The surface that this nanobody covered ran along one helix of its target, an HMA domain-containing protein from Actinomycetota, and extended onto neighboring loops. It offered exposed methionine and leucine side chains, acidic residues at one end and a glycine-rich patch beside a tyrosine. All structures and binding effects described here were calculated, and none was measured.

Target sequence: MADLVTTRFTTTGMHCGSCSMLIQMSLEDIEGVESVLADNATGLTEVVYDPDLTNPGAIVHEIVKVGYGAEVAD

Starting nanobody: QVKLQQSGGGLVQPGGSLRLSCAASESLDNTLLAGWYRQAPGNQRELVATIISTGRTRYADSVKGRFTISRDNAKNTVYLQMNNLEPGDTAVYYCNLLVPYEGRYPEDYWGQGTQVTVSS

Co-folded model of the target and the binder:
Amino acid sequence: MADLVTTRFTTTGMHCGSCSMLIQMSLEDIEGVESVLADNATGLTEVVYDPDLTNPGAIVHEIVKVGYGAEVAD
Amino acid sequence: QVKLQQSGGGLVQPGGSLRLSCAASESLDNTLLAGWYRQAPGNQRELVATIISTGRTRYADSVKGRFTISRDNAKNTVYLQMNNLEPGDTAVYYCNLLVPYEGRYPEDYWGQGTQVTVSS
């Protein structure tokens, strides 16, 4: 079983439920991402992933690619 | 500003089918996401089906295998095919588009809503 990492991101511009759904569905396409929870009420996006397959930089890049801002929260 | 015009709702018996349509005033080619939501009285609005620009779809567990979202970009229209309808599907259905803009965050647009009633 792969060791999974959970990282939280501050996501800017995610002002509606459709915004969070787009982010979730887009990040789920990244190889190694196990689960995504994007919460437009708090602006936080939580991603569980296999660190051998992906990384926080790739996740930030994808969020920015679909039109939002992102930084690692903690 | 994108305007969305919905049609295709109504009254249907359990087991029946309906197709909802959502015609957009502008091209769907740049749309990041198209989706259908529903809201029954006293409940929160819930996601029914969504499709993103890559073609990936997502469905609520309660509608999987019965509902299909699709787009026809030539007609600028998003569809929801609803088969084997159940009384629990009774709700106002809303279509939604998420549209990108240069220099600002994407914006969502909503249709006016259409009533679907499943009753014997």

Residues are numbered sequentially along each chain, without an antibody numbering scheme. Every swap was made in the binder, on the working design, meaning the best so far.

Round 1 combined R56S in CDR2 with L98S in CDR3, and predicted binding was far weaker. R56 had lain against target M25 and formed a salt bridge with D29, while L98 had rested on target S18, C19 and L22. Serine is too short to replace either side chain, and the variant could not be placed reliably on the target. Either loss could have been responsible.

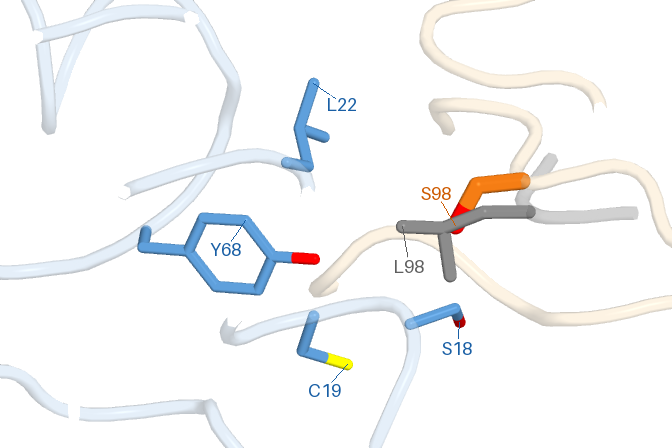
L98S beside target S18, C19, L22 and Y68, with the old side chain gray, the new one orange and target residues blue. These views use one predicted model apiece and draw its polar contacts as dashes; the discussion ignores those that don't recur across predictions.

Round 2 tried P106T in CDR3, which underperformed in silico. The proline had sat against target G67 and Y68. Threonine made a hydrogen bond to Y68, but the binder's neighboring Y105 lost touch with target T12 and G13. Proline restricts the backbone, so it may have been holding that neighbor in place.

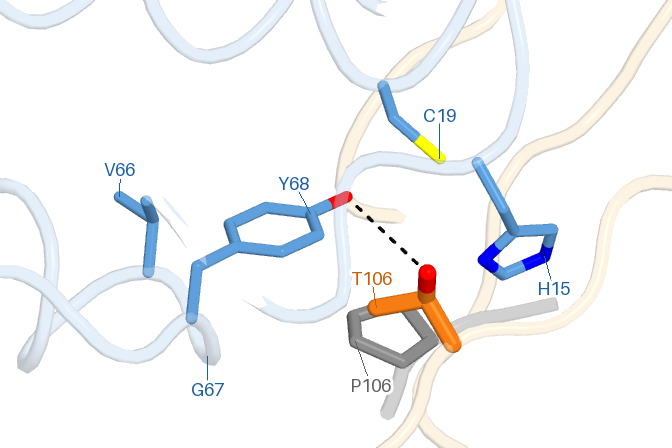
P106T with target H15, C19, V66, G67 and Y68.

P106V, in round 3, was disfavored by the calculation. Valine preserved the contacts with target G67 and Y68, yet binder Y105 came away from T12, and binder R56 lost its close fit against D29. Nonpolar character alone apparently could not replace the proline ring.

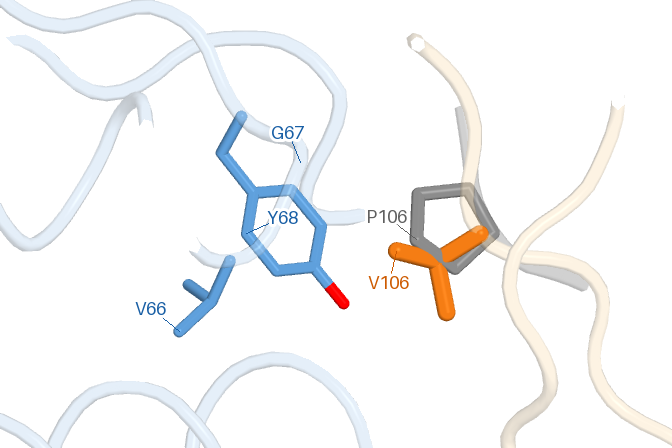
P106V with target V66, G67 and Y68.

Round 4 brought T54Y and R58F in CDR2 together with P106Y, and predicted affinity was much lower. T54 had only grazed target D29, R58 had covered M21 and M25 while pairing with E28, and P106 had met G67 and Y68. No dependable binding arrangement emerged, so the cost could not be assigned among the new aromatic rings.

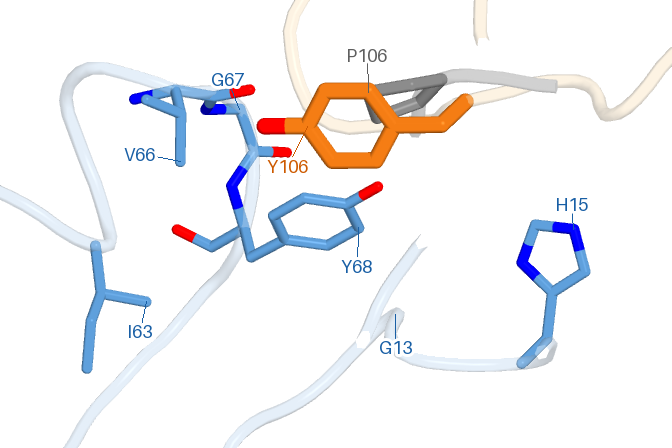
P106Y, laid onto the earlier design's pose, with target G13, H15, I63, V66, G67 and Y68.

With L33I in CDR1, round 5 gave weaker predicted binding. Isoleucine touched target M21 and L22 just as leucine had, but binder I52 lost contact with L22. Branching closer to the backbone may have disturbed how these side chains fitted together.

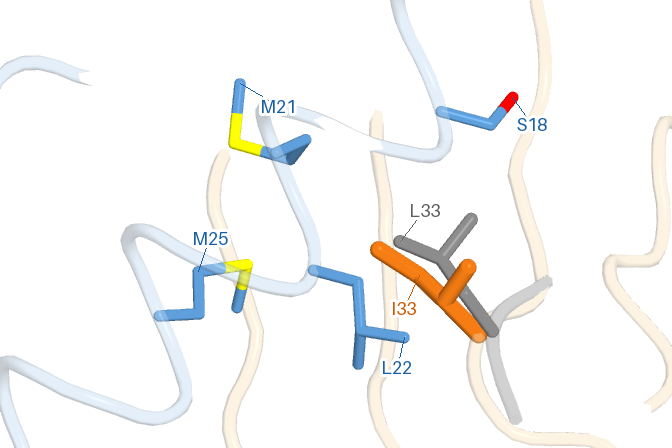
L33I with target S18, M21, L22 and M25.

Round 6 paired R58F with Y105F and outperformed the working design in silico. F58 gave up the salt bridge to target E28 but stayed against M21 and M25, whose flexible, sulfur-containing side chains suit an aromatic ring. F105 lost the hydrogen bond to target T12 while still covering T12, G13 and Y68, and binder D108 eased away from C16. Those polar bonds were evidently dispensable, and both swaps were carried forward.

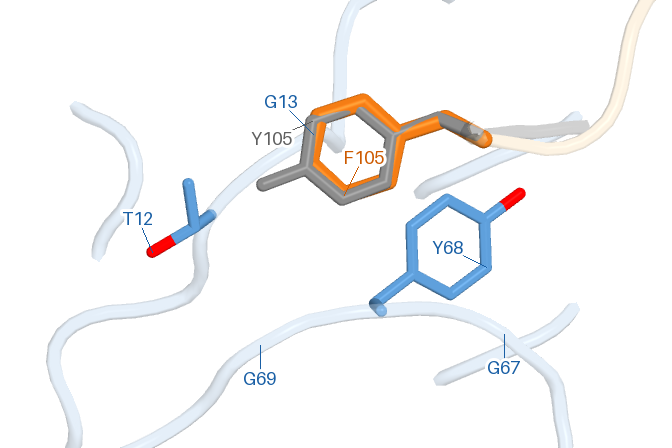
Y105F with target T12, G13, G67, Y68 and G69.

In round 7, L33N, F105W and D108K together were strongly disfavored by the calculation. The variant had no trustworthy placement on the target. It put a polar group where leucine had met target M21 and L22, enlarged the ring lying over T12, G13 and Y68, and reversed a charge near C16. Any of these might have been the cause.

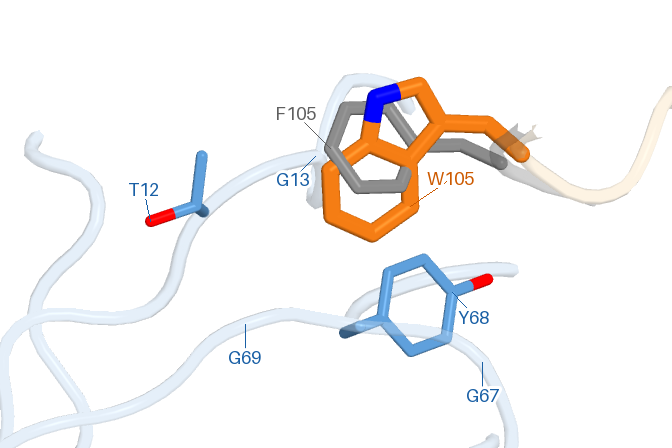
F105W, laid onto the earlier design's pose, with target T12, G13, G67, Y68 and G69.

Round 8 made the CDR3 swap D108E, and predicted affinity was higher. Aspartate had scarcely reached target C16, whereas glutamate, longer by one carbon, formed a hydrogen bond to S18. The extra reach plausibly helped, and E108 joined the working design.

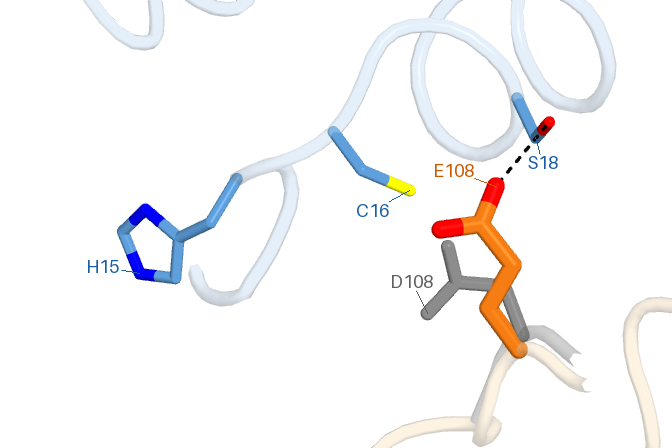
D108E with target H15, C16 and S18.

L33F, R56K and P100R came together in round 9, and predicted binding was stronger. F33 set a larger ring against target S18, M21 and L22, which leucine had also touched in the working design. K56 formed salt bridges with both target E28 and D29, where arginine had paired with D29, though a hydrogen bond to the E28 backbone went. In CDR3, P100 had made no lasting contact, but R100 reached target G67 and bonded to the backbone of K65, at a helix end where free carbonyls welcome a positive charge.

Elsewhere, binder Y37 gained a hydrogen bond to the S18 backbone, while T54 lost one to D29 and E108 lost its own to S18. All three swaps were kept, their separate contributions unknown.

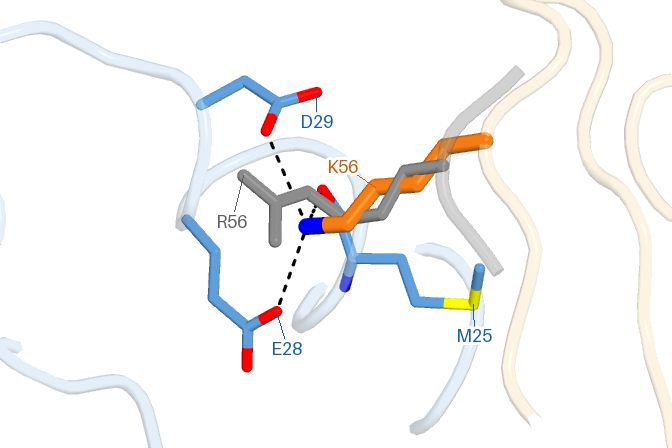
R56K with target M25, E28 and D29.

Round 10 tested S53D in CDR2, leaving predicted affinity essentially unchanged. Neither serine nor aspartate engaged the target steadily, so the added charge had no evident partner. The working design retained serine.

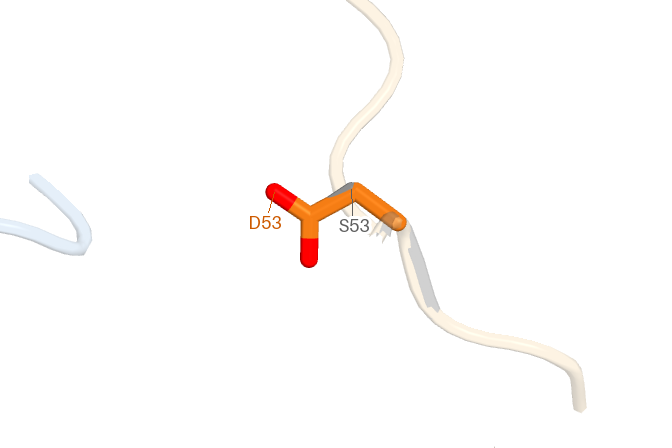
S53D, with no target residue close enough to be drawn.

Round 11 joined I52L and F58W with N96Q in CDR3, and the variant underperformed badly in silico. L52 still met target L22 and M25, W58 still covered M21 and M25, and Q96 kept the hydrogen bond to S18. Binder Y37 lost its bond to the S18 backbone as E108 regained contact with that serine. These small shifts do not explain so large a drop.

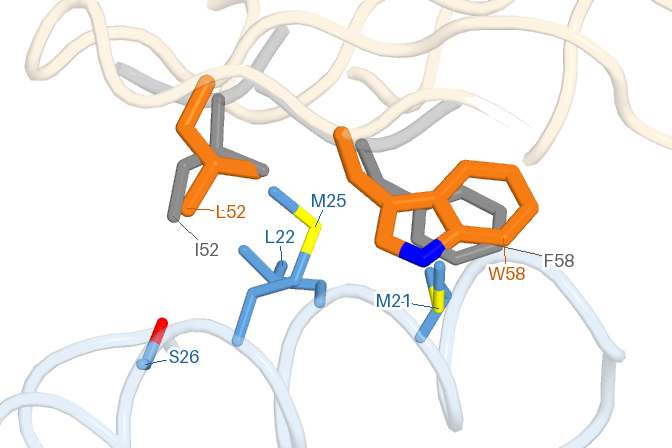
I52L and F58W with target M21, L22, M25 and S26.

For L32A in CDR1, tried in round 12, predicted binding was about the same. Alanine still touched target L22, suggesting that the rest of the leucine added little, although binder R100 slipped off G67. The swap was not adopted.

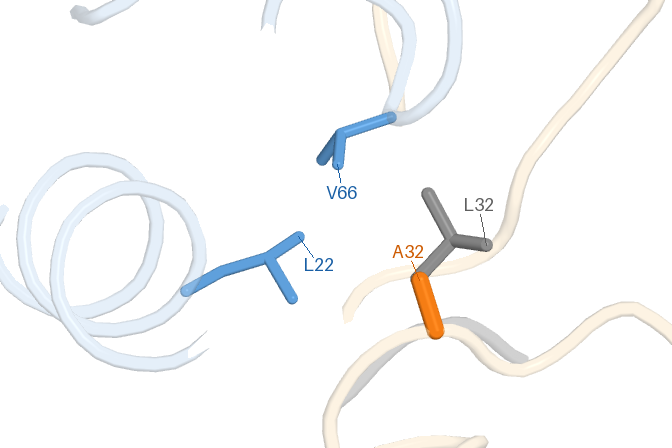
L32A with target L22 and V66.

Round 13 combined L28I in CDR1 with I52L, and predicted affinity was lower. Position 28 had no stable target contact before or after. L52 kept isoleucine's contacts with target L22 and M25, while binder R100 left G67. A poorer fit at position 52 is plausible, but an indirect effect of L28I cannot be excluded.

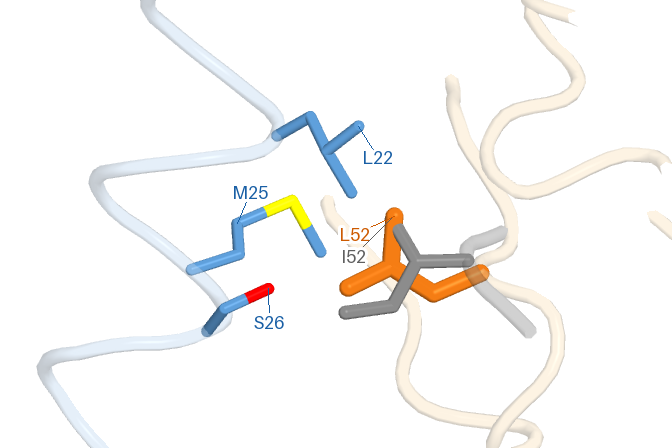
I52L with target L22, M25 and S26.

The calculation heavily disfavored F33Q, T50G and I52L, the swaps of round 14. Q33 bonded to the backbone of target S18 and touched L22, but lost phenylalanine's contact with M21. In CDR2, both G50 and L52 let go of target M25. Binder K56 lost its salt bridge to E28, and E108 again engaged S18 as Y37's backbone bond disappeared. Uncovering the methionines probably cost more than the new polar bonds returned.

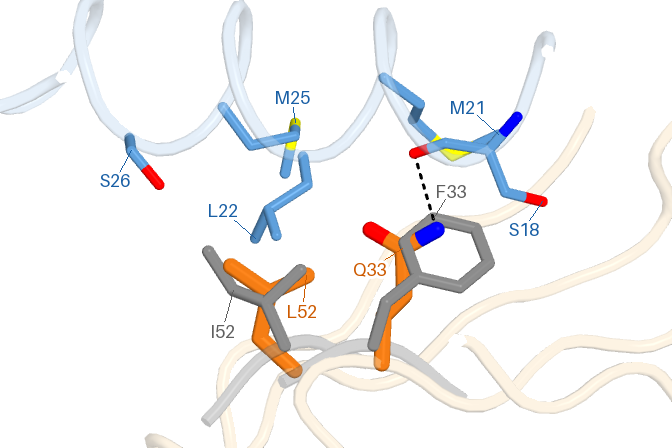
F33Q and I52L with target S18, M21, L22, M25 and S26.

Round 15 introduced N30D in CDR1 and was neutral in silico. Neither side chain held a contact with the target. Binder R100 again drifted from G67, which suggests that this contact mattered little. Asparagine stayed.

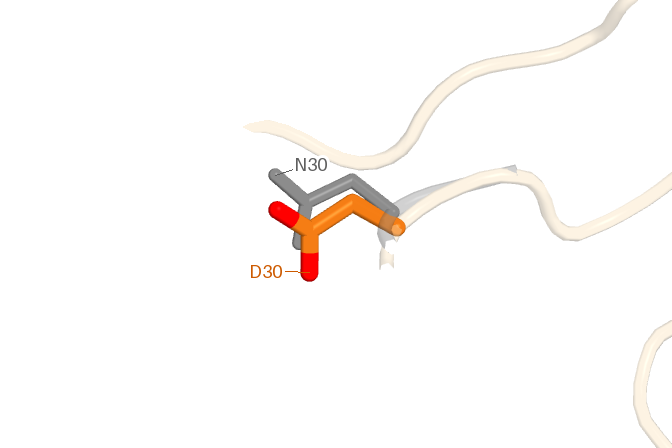
N30D, with no target residue close enough to be drawn.

Round 16 restored tyrosine with F105Y, and predicted binding held level. Both rings covered target T12, G13 and Y68, and the hydroxyl did not recover its hydrogen bond. This hints that R58F supplied the gain in round 6, although other positions had changed since. F105 remained in the working design.

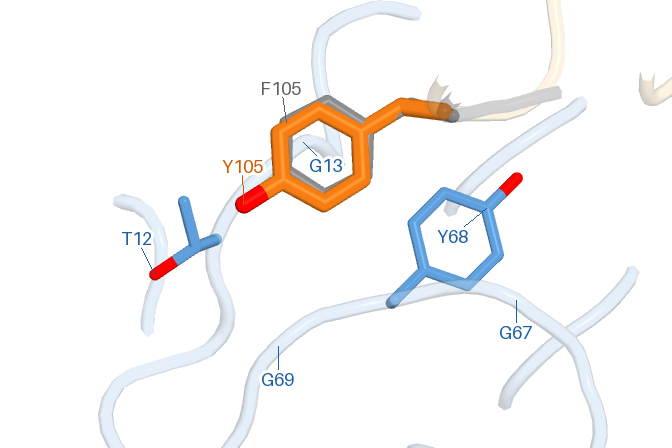
F105Y with target T12, G13, G67, Y68 and G69.

In round 17, T57V in CDR2 accompanied F105Y and P106K, and predicted affinity was far lower. Position 57 only brushed target M25 either way. K106 bonded to the backbone of target G67 and touched Y68, but Y105 disengaged entirely. Binder L98 also left S18 and L22, and Y37 lost its bond to the S18 backbone. Since F105Y alone had been neutral, losing the proline was the likeliest cause.

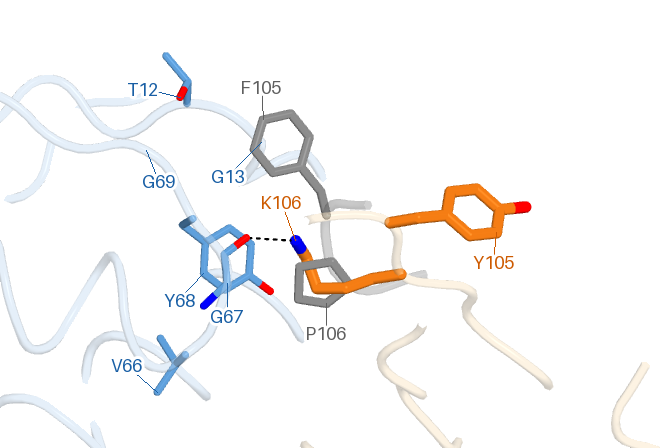
P106K and F105Y with target T12, G13, V66, G67, Y68 and G69.

P106W on its own, in round 18, made predicted binding much weaker. Tryptophan touched target C19 and Y68 in place of G67 and Y68. Binder R104 gained contact with G67, but R100 lost it, L98 left L22 and F105 left T12. The bulky ring seems to have rearranged much of CDR3.

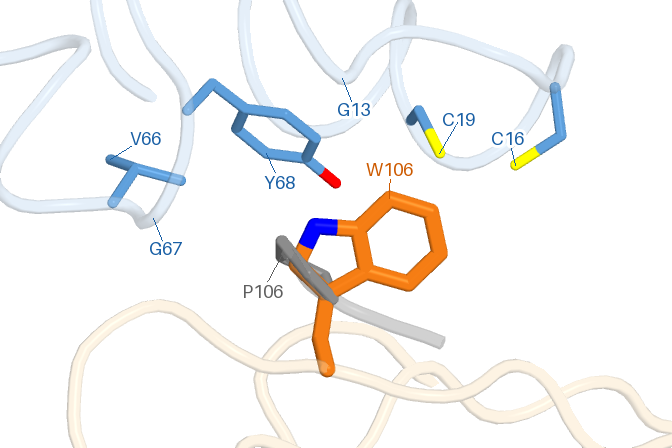
P106W with target G13, C16, C19, V66, G67 and Y68.

Round 19 revisited P106V on the current working design, where it underperformed in silico. Valine kept proline's contacts with target G67 and Y68, and binder L32 picked up V66, but F105 came off T12, G13 and Y68. Once more, the cost appeared to fall on the neighboring ring.

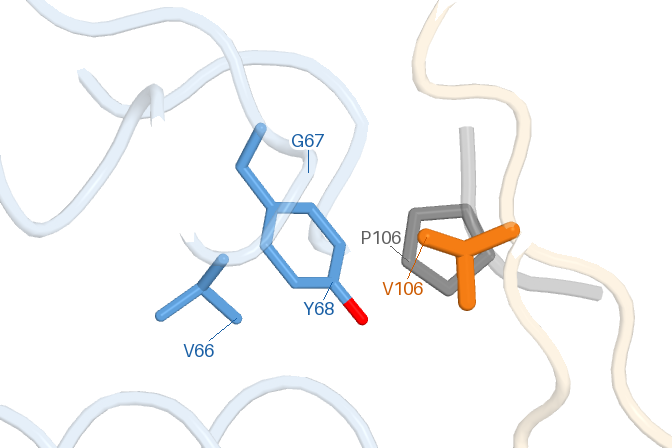
P106V in this later background, with target V66, G67 and Y68.

The best design overall was that of round 9, carrying L33F, R56K, R58F, P100R, Y105F and D108E. Its predicted binding was far stronger than that of the starting nanobody, and its interface was modelled with confidence.

Final nanobody: QVKLQQSGGGLVQPGGSLRLSCAASESLDNTLFAGWYRQAPGNQRELVATIISTGKTFYADSVKGRFTISRDNAKNTVYLQMNNLEPGDTAVYYCNLLVRYEGRFPEEYWGQGTQVTVSS

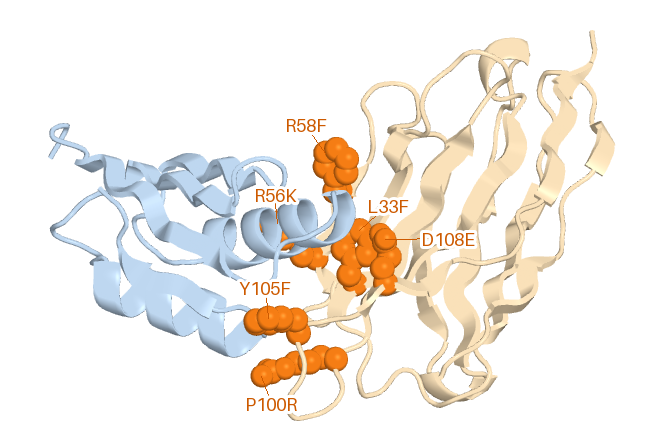
The whole final complex, with the target pale blue, the binder pale orange and side chains that differ from the start as orange spheres.

For this target, the predictions favor a largely nonpolar cover over M21, L22 and M25, supplied by binder F33, L47, T50, I52, F58 and L98. Around it, the favored design offered hydrogen bonds from Y37 and N96 to target S18, a positive side chain at 56 for E28 and D29, and an arginine at 100 reaching the K65 backbone. Glutamate was preferred to aspartate at 108, beside target C16 and S18. The patch of T12, G13 and Y68 suited phenylalanine or tyrosine at binder position 105, with proline at 106.

The calculations argue most consistently against replacing that proline. They also disfavored isoleucine at 33, and every combination that put a polar residue there, leucine at 52 or serines at 56 and 98. Swaps at 30, 32 and 53 made little difference. Overall, the predictions favored keeping the nonpolar fit and the shape of CDR3 over gaining a hydrogen bond at their expense.